# Sequence changes in a minibinder against Leptospirillum endoribonuclease L-PSP

The target was endoribonuclease L-PSP from Leptospirillum.

Target sequence: MNSDHQGAGFPKPVGPYSIFREAEGWIFLSGQIGLDPSTGKIVEGGVEAETRRILSNMEGIFLQAGIGWENCLKMTIYLVDMQDFEKVNEVYGRTLREPFPARSTVGVSALPKGARIEMEAIARKPAP

Starting binder sequence: HSASGLSPEQRELNARINPIIEELEKEFAAVFELEAIKGLDDEEWDELAEIAHALSSMIRALRRLR

Computed backbone of the complex, before any changes:
Amino acid sequence: MNSDHQGAGFPKPVGPYSIFREAEGWIFLSGQIGLDPSTGKIVEGGVEAETRRILSNMEGIFLQAGIGWENCLKMTIYLVDMQDFEKVNEVYGRTLREPFPARSTVGVSALPKGARIEMEAIARKPAP
Amino acid sequence: HSASGLSPEQRELNARINPIIEELEKEFAAVFELEAIKGLDDEEWDELAEIAHALSSMIRALRRLR
């Protein structure tokens, strides 16, 4: 069973935004934080667990959008504590496969719901 | 699934693979729910993520045959 409306495989939006938008083959994902899709709360376990949750949620969003990780061209990572960079990088590297998207990682003062990490992605569908 | 402009052979292929895609989508959602189980260690989490990725890859491959 697959439906845009069920939220299976990723959390539904909690505000006035789309999970992703598509135009002319470009796909823009909203920033993802480590929300458990069944509860809407940040997962326990620290930045590593939040990173795993984000990447799993993005897998589901990509599947809904009809793409895979190989179609992701740019990833932006926002961290509240840059000391978490190596922990995030370890989980990220075990989970993603080549080719890796281009990536930026930047520090921020805060993220929604007290999240330690947020990721956003830009992807492109292959031509029909 | 679309039948417009397709050969009879392609229409039959689509009819046969669409139920497979639907079943795999159910399995993907089920594996995703398992990732929410409290107390998973890193290895268990990695294995579930690998399974979810494999399911998504199979779904996408089948969609390309349509």

All structures and effects were computed rather than measured, with each effect obtained by comparing predicted interfaces.

(1) The p.Glu35Ala substitution greatly reduced predicted affinity for the target. In the starting design, Glu35 on binder helix 1 formed a salt bridge with target Arg53 and a hydrogen bond with target Ser56. Alanine can make neither, which may explain why the mutant could not be placed reliably on the target. The starting design remained the current lead.

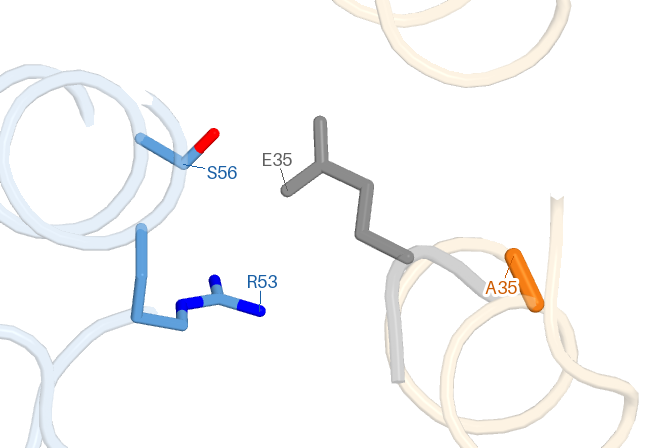
Binder change p.Glu35Ala, overlaid on the earlier pose beside target Arg53 and Ser56, with the old side chain gray, the new one orange and target residues blue. These views use one predicted model apiece and draw its polar contacts as dashes; the text counts only contacts that most of the models share.

(2) Introducing p.Ala3Ser + p.Leu13Met + p.Phe28Tyr into the binder was expected to leave affinity essentially intact. Binder positions 3 and 13 made no stable contact. On helix 1, Tyr28 kept the phenylalanine's packing against target Gly60 and Leu63, but not Glu59. The pose shifted, and binder Asp46 switched its salt bridge from target Arg94 to Arg52. Gains and losses may have balanced, and the changes were not kept.

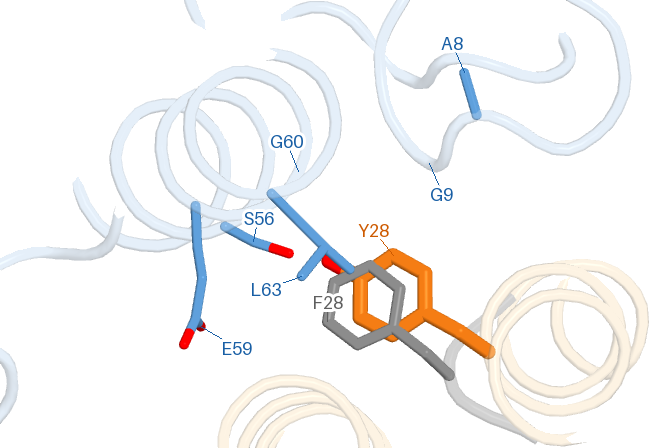
Binder change p.Phe28Tyr with target Glu59, Gly60 and Leu63.

(3) With p.Ile51Glu + p.Ala52Ser + p.Arg63Trp swapped into helix 2, the design ended up a much stronger predicted binder. Ser52 only grazed target Glu59, while Glu51 and Trp63 had no persistent partner, and the hydrogen bond from the former Arg63 to the target Leu63 backbone was lost. Elsewhere, binder Leu40 gained a backbone hydrogen bond to target Arg52, binder Asp42 paired with target Arg94, and binder His53 packed against target Trp69. The benefit may therefore have been indirect, and no single change could be credited. This mutant became the current lead.

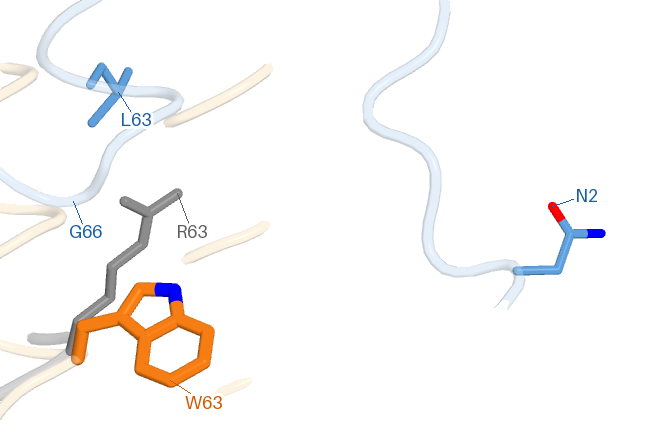
Binder change p.Arg63Trp with target Asn2, Leu63 and Gly66.

(4) The p.Ala36Trp substitution reduced modelled affinity. Ala36 on helix 1 had scarcely reached target Arg53, whereas tryptophan lay against target Asp36, Pro37, Val43 and Arg53. However, the contacts just gained by binder Leu40, Asp42 and His53 disappeared. Accommodating the large ring apparently disturbed the fit elsewhere, and the change was discarded.

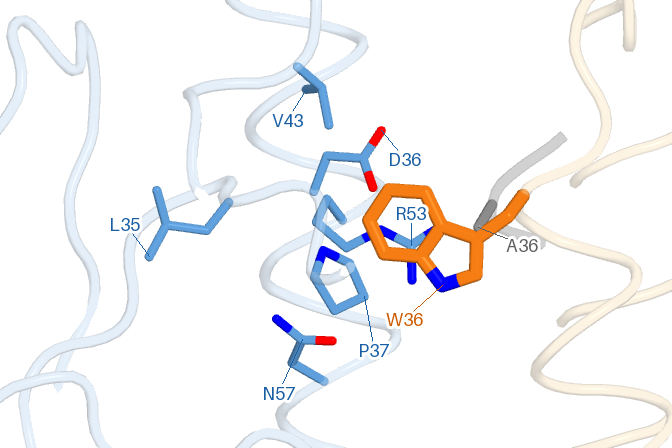
Binder change p.Ala36Trp with target Asp36, Pro37, Val43 and Arg53.

(5) The change p.Leu40Tyr in the binder was expected to lower affinity sharply. Leu40, in the loop between the helices, had hydrogen-bonded to target Arg52 through its backbone. Tyrosine offers the same backbone groups, so its bulkier side chain may have upset the seating of the loop, although the mutant's placement was too uncertain to confirm this. Leucine was retained.

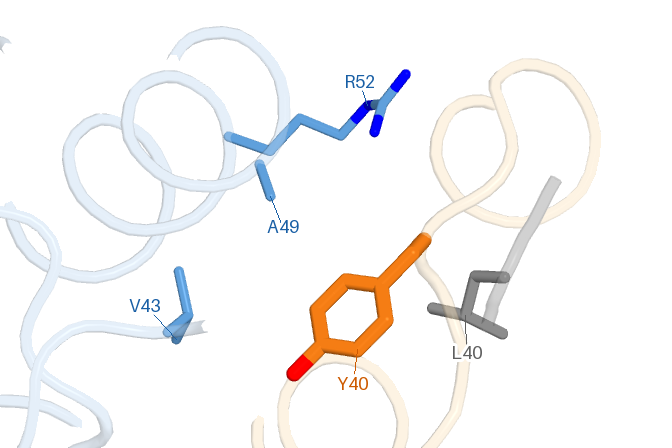
Binder change p.Leu40Tyr with target Val43, Ala49 and Arg52.

(6) Swapping in p.Leu13Lys + p.Glu51Ile + p.Ser52Ala gave a much weaker predicted binder. Binder positions 13 and 51 had no stable partner before or after, and position 52 lost its marginal contact with target Glu59. The contacts that binder Leu40, Asp42 and His53 had acquired in mutant 3 also vanished. This suggested that Glu51, Ser52 or both supported that arrangement, though Lys13 could have contributed to the loss. The current lead was unchanged.

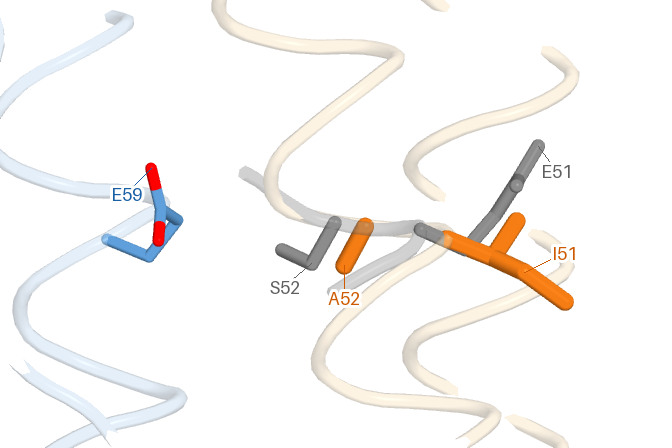
Binder changes p.Glu51Ile + p.Ser52Ala with target Glu59.

(7) The p.Arg66Gln substitution enhanced computed affinity. It removed a positive charge at the binder's C-terminus, where neither side chain engaged the target consistently. Binder Arg60 gained packing against target Leu63, but the contacts offered no direct explanation for the improvement. The change was carried forward.

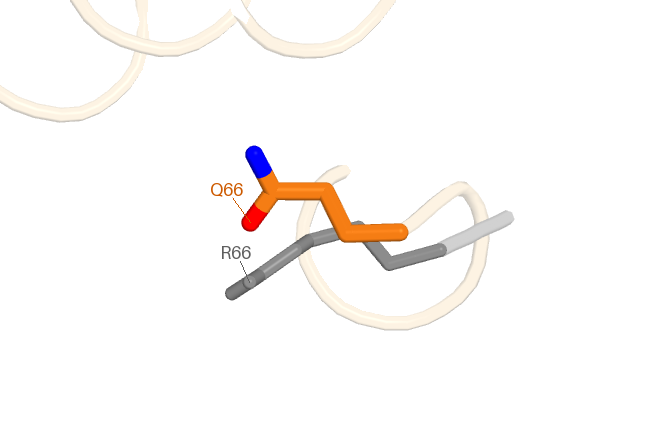
Binder change p.Arg66Gln, with no target residue near enough to be drawn.

(8) Introducing p.Ala49Val + p.His53Arg into binder helix 2 was expected to raise affinity. Valine packed against target Thr95, which alanine had only brushed. Arginine kept the histidine's hydrogen bond to the target Thr95 backbone and formed a salt bridge with target Glu59 in place of a hydrogen bond, although it lay near the positively charged target Arg97. Binder Trp45 gained packing against target Arg94, and binder Ser52 a hydrogen bond to target Glu59, while binder Phe32 and Glu35 lost contacts. A closer fit along helix 2 plausibly outweighed those losses. Both changes entered the current lead, their separate contributions unresolved.

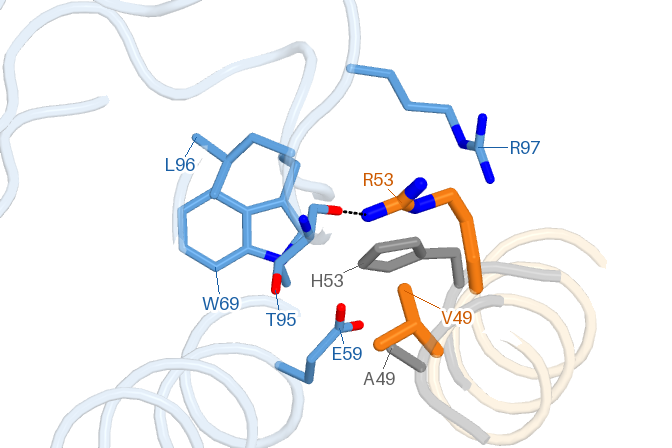
Binder changes p.Ala49Val + p.His53Arg with target Glu59, Trp69, Thr95 and Arg97.

(9) With p.Asp46Glu + p.Arg53Met swapped into helix 2, the mutant was predicted to bind much like the current lead. Glu46 preserved the salt bridge to target Arg94 and added packing against it. Met53 gave up the salt bridge to target Glu59, but bonded to that residue through its backbone and rested against target Trp69 and Arg97. Nonpolar contact and relief of charge repulsion may have compensated for the lost ion pair. Neither change was adopted.

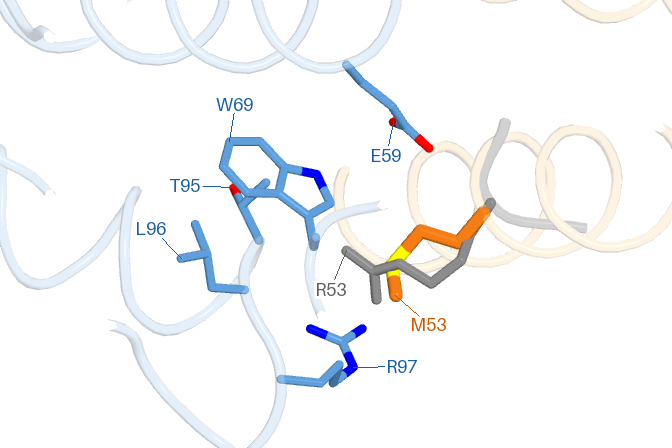
Binder change p.Arg53Met with target Glu59, Trp69, Thr95 and Arg97.

(10) The p.Glu35Lys substitution enhanced predicted affinity. By this stage binder Glu35 no longer held a stable contact, whereas lysine made a hydrogen bond to target Ser56 and a salt bridge to target Glu59. Binder Phe32 also gained packing against target Phe10 and Asn57. Together with the alanine result, this suggested that position 35 needed a side chain able to reach a polar partner, with the useful charge depending on the surrounding interface. Lys35 was carried forward.

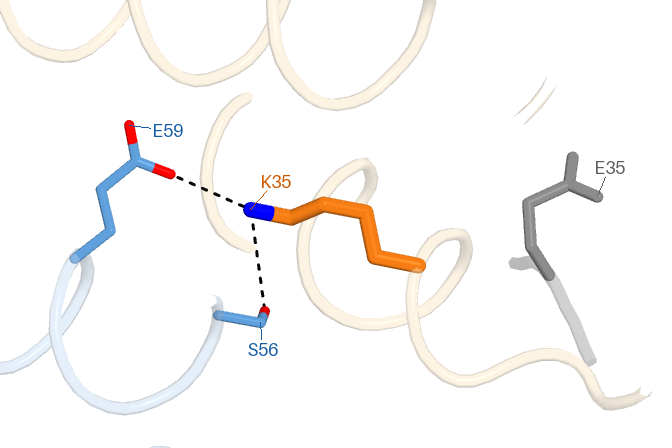
Binder change p.Glu35Lys beside target Ser56 and Glu59, with the earlier binder overlaid on the new pose.

(11) The pair p.Phe28Asn + p.Ala29Met in binder helix 1 was expected to lower affinity substantially. Phe28 had covered target Phe10, Glu59, Gly60 and Leu63, while the small, polar asparagine only skimmed Leu63. Met29 reached target Ala8 and Gly9, but binder Phe32 exchanged its contacts with target Phe10 and Asn57 for one with target Arg53. Loss of aromatic cover over a largely nonpolar patch was a likely cause, though the changes were not separated. Both were discarded.

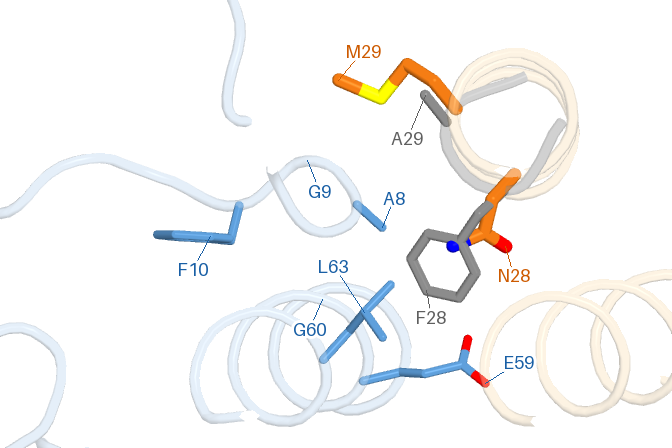
Binder changes p.Phe28Asn + p.Ala29Met with target Ala8, Gly9, Phe10 and Leu63.

(12) Swapping in p.Phe32Leu left predicted binding about level with that of the current lead. On helix 1, Phe32 had packed against target Phe10 and Asn57, whereas leucine made only glancing contacts, including with target Gly9, Ser56 and Gly60. The aromatic ring thus seemed dispensable when another hydrophobic side chain took its place. Phenylalanine was kept.

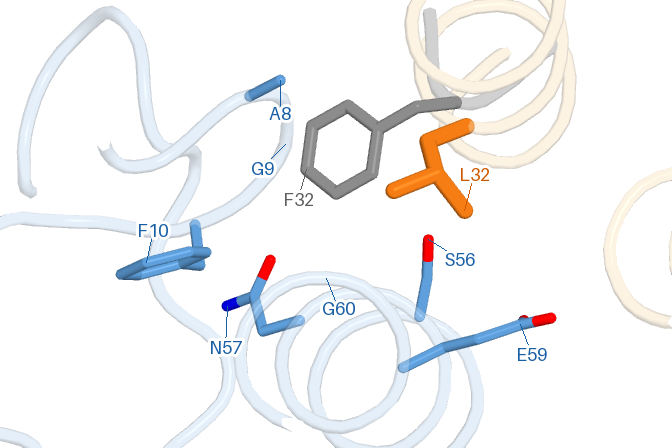
Binder change p.Phe32Leu with target Gly9, Phe10, Ser56, Asn57 and Gly60.

(13) The p.Ser52Tyr substitution reduced computed affinity. On helix 2, the serine's hydrogen bond to target Glu59 gave way to ring packing against target Glu59 and Trp69. Binder Phe28 and Arg53 both lost contacts with target Glu59, and binder Arg60 no longer lay against target Leu63. The site appeared to suit a small hydrogen-bonding residue better than a large ring, and serine was retained.

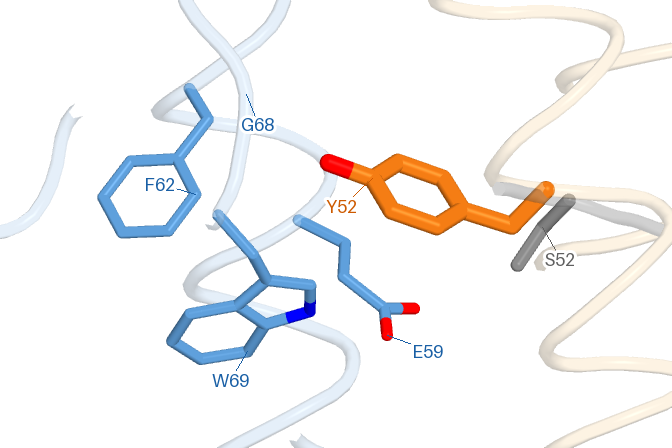
Binder change p.Ser52Tyr with target Glu59, Phe62, Gly68 and Trp69.

(14) Introducing p.Trp45Ala + p.Arg60Leu into binder helix 2 was expected to lower affinity greatly. Trp45 had lain against target Arg52 and Arg94 and hydrogen-bonded to target Thr95, while alanine hardly reached Arg52. Leu60 preserved packing against target Leu63, Gly66 and Ile67 but could not form the salt bridge to target Glu70. Binder Leu40 and Asp42 also lost contacts. Removal of the indole, the charge or both could account for the decline, and neither change was kept.

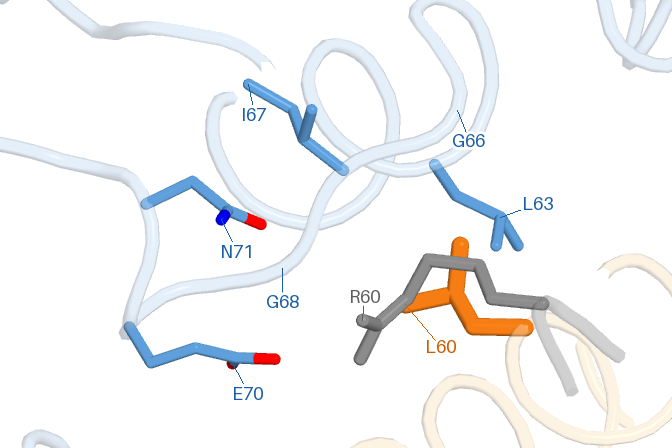
Binder change p.Arg60Leu with target Leu63, Gly66, Ile67 and Glu70.

(15) With p.Asn18Asp + p.Trp63Arg swapped in, modelled binding ended up about the same as for the current lead. Position 18 on binder helix 1 had no lasting contact in either form. Near the end of helix 2, tryptophan packing against target Leu63 and Gly66 was replaced by an arginine hydrogen bond to the target Leu63 backbone, apparently an even exchange. The mutant was not adopted.

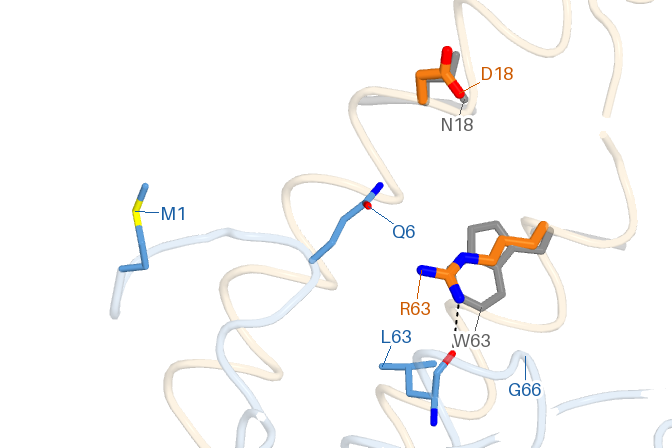
Binder changes p.Asn18Asp + p.Trp63Arg with target Met1, Gln6, Leu63 and Gly66.

(16) The p.Trp63Arg substitution alone was roughly neutral with respect to predicted affinity. The same exchange of packing for a hydrogen bond occurred, and binder Phe32 lost contact with target Asn57. Tryptophan was therefore not required in this background, hinting that the gain in mutant 3 owed more to binder position 51 or 52. The current lead kept Trp63.

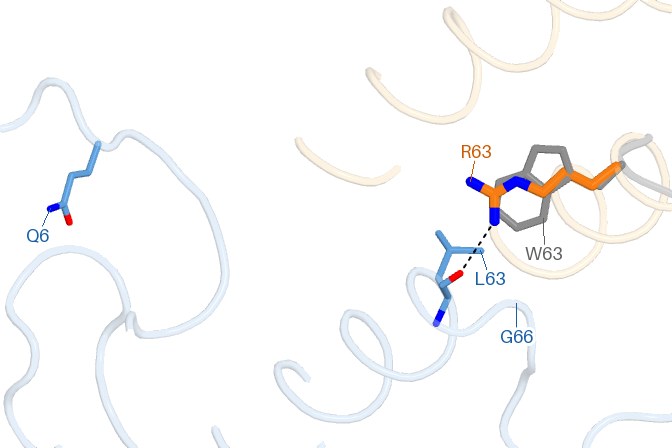
Binder change p.Trp63Arg with target Gln6, Leu63 and Gly66.

(17) The combination p.Glu22Gly + p.Leu40Lys + p.Ser52Gln in the binder was expected to lower affinity sharply. Previously, Leu40 and Ser52 had hydrogen-bonded to target Arg52 and Glu59, respectively, while Glu22 had no regular partner. The mutant yielded no trustworthy binding orientation, so any explanation was tentative. Glycine can destabilize a helix, lysine may have been repelled by target Arg52, and glutamine may have been too long for the serine's site. All three changes were dropped.

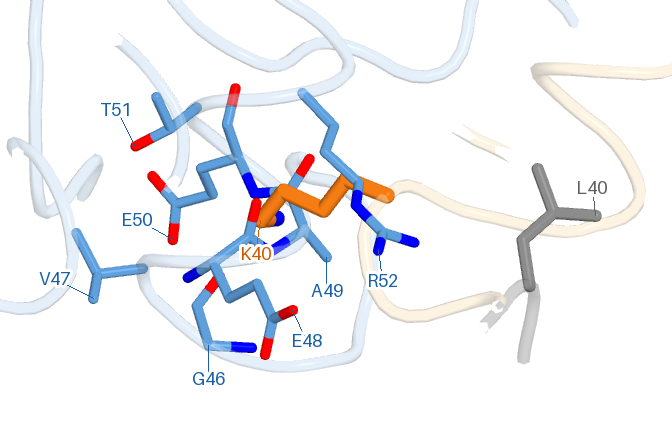
Binder change p.Leu40Lys, overlaid on the earlier pose beside target Glu48, Ala49 and Arg52.

(18) Swapping in p.Glu22Met produced a design predicted to bind about as well as the current lead. Neither residue at this helix 1 position made a sustained contact with the target, which probably explained the tolerance. The change was not carried forward.

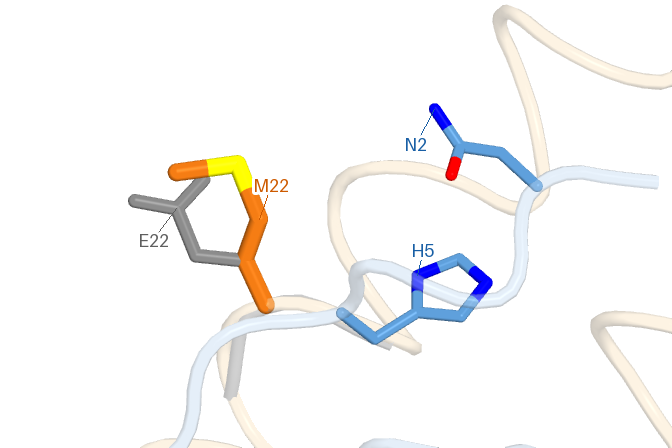
Binder change p.Glu22Met with target Asn2 and His5.

(19) The p.Ser52Arg + p.Arg60Asp substitutions in helix 2 greatly reduced predicted affinity. Binder Arg52 formed a salt bridge with target Glu59 and hydrogen-bonded to target Ser56, but brought its positive charge close to target Arg53. Binder Asp60 lost the arginine's packing and its salt bridge to target Glu70, which an acidic residue would tend to repel. The pose shifted, and binder Lys35 lost its own bridge to target Glu59, possibly through competition with the new arginine. Either change could have been responsible, and both were rejected.

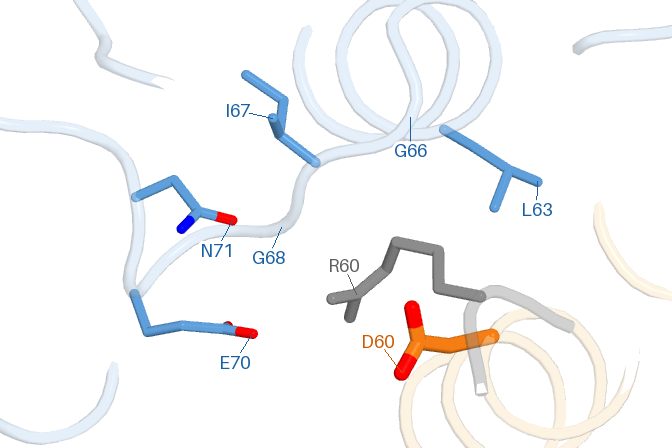
Binder change p.Arg60Asp with target Leu63, Gly66, Ile67 and Glu70.

The best design overall was mutant 10, which carried p.Glu35Lys + p.Ala49Val + p.Ile51Glu + p.Ala52Ser + p.His53Arg + p.Arg63Trp + p.Arg66Gln relative to the start. It was predicted to bind far better than the starting design, and its interface was modelled with confidence.

Final binder sequence: HSASGLSPEQRELNARINPIIEELEKEFAAVFELKAIKGLDDEEWDELVEESRALSSMIRALWRLQ

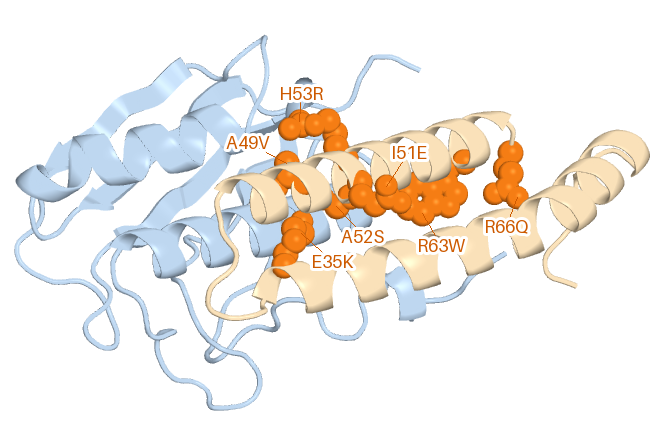
The final complex, with the target pale blue, the binder pale orange and side chains that differ from the start shown as orange spheres.

Overall, the predictions favored a binder that covered the target's nonpolar patch at Phe10, Gly60 and Leu63 and supplied polar partners to the adjacent Glu59. This meant an aromatic residue at binder position 28, a hydrophobic one at 32, a long polar side chain at 35 (lysine in the final context) and a small hydrogen-bonding serine at 52. Around target Arg52, Arg94 and Thr95, the favored design used the Leu40 backbone, Trp45, Val49 and acidic residues at 42 and 46. Binder Arg60 both packed near target Leu63 and paired with target Glu70. Support for binder positions 28, 45, 46, 49 and 60 came from combined changes, and for 42 from contacts alone. Binder Glu51 and Gln66 belonged to the favored sequence without a clear contact role.

The predictions tolerated tryptophan or arginine at binder position 63 and, alongside Glu46, methionine at 53. They disfavored alanine at 35 and large aromatic residues at 36, 40 or 52, as well as combinations that removed the ring at 28 or 45 or the positive charge at 60. Added local packing was not favored when it came at the cost of the polar contacts with target Arg52, Glu59 and Arg94.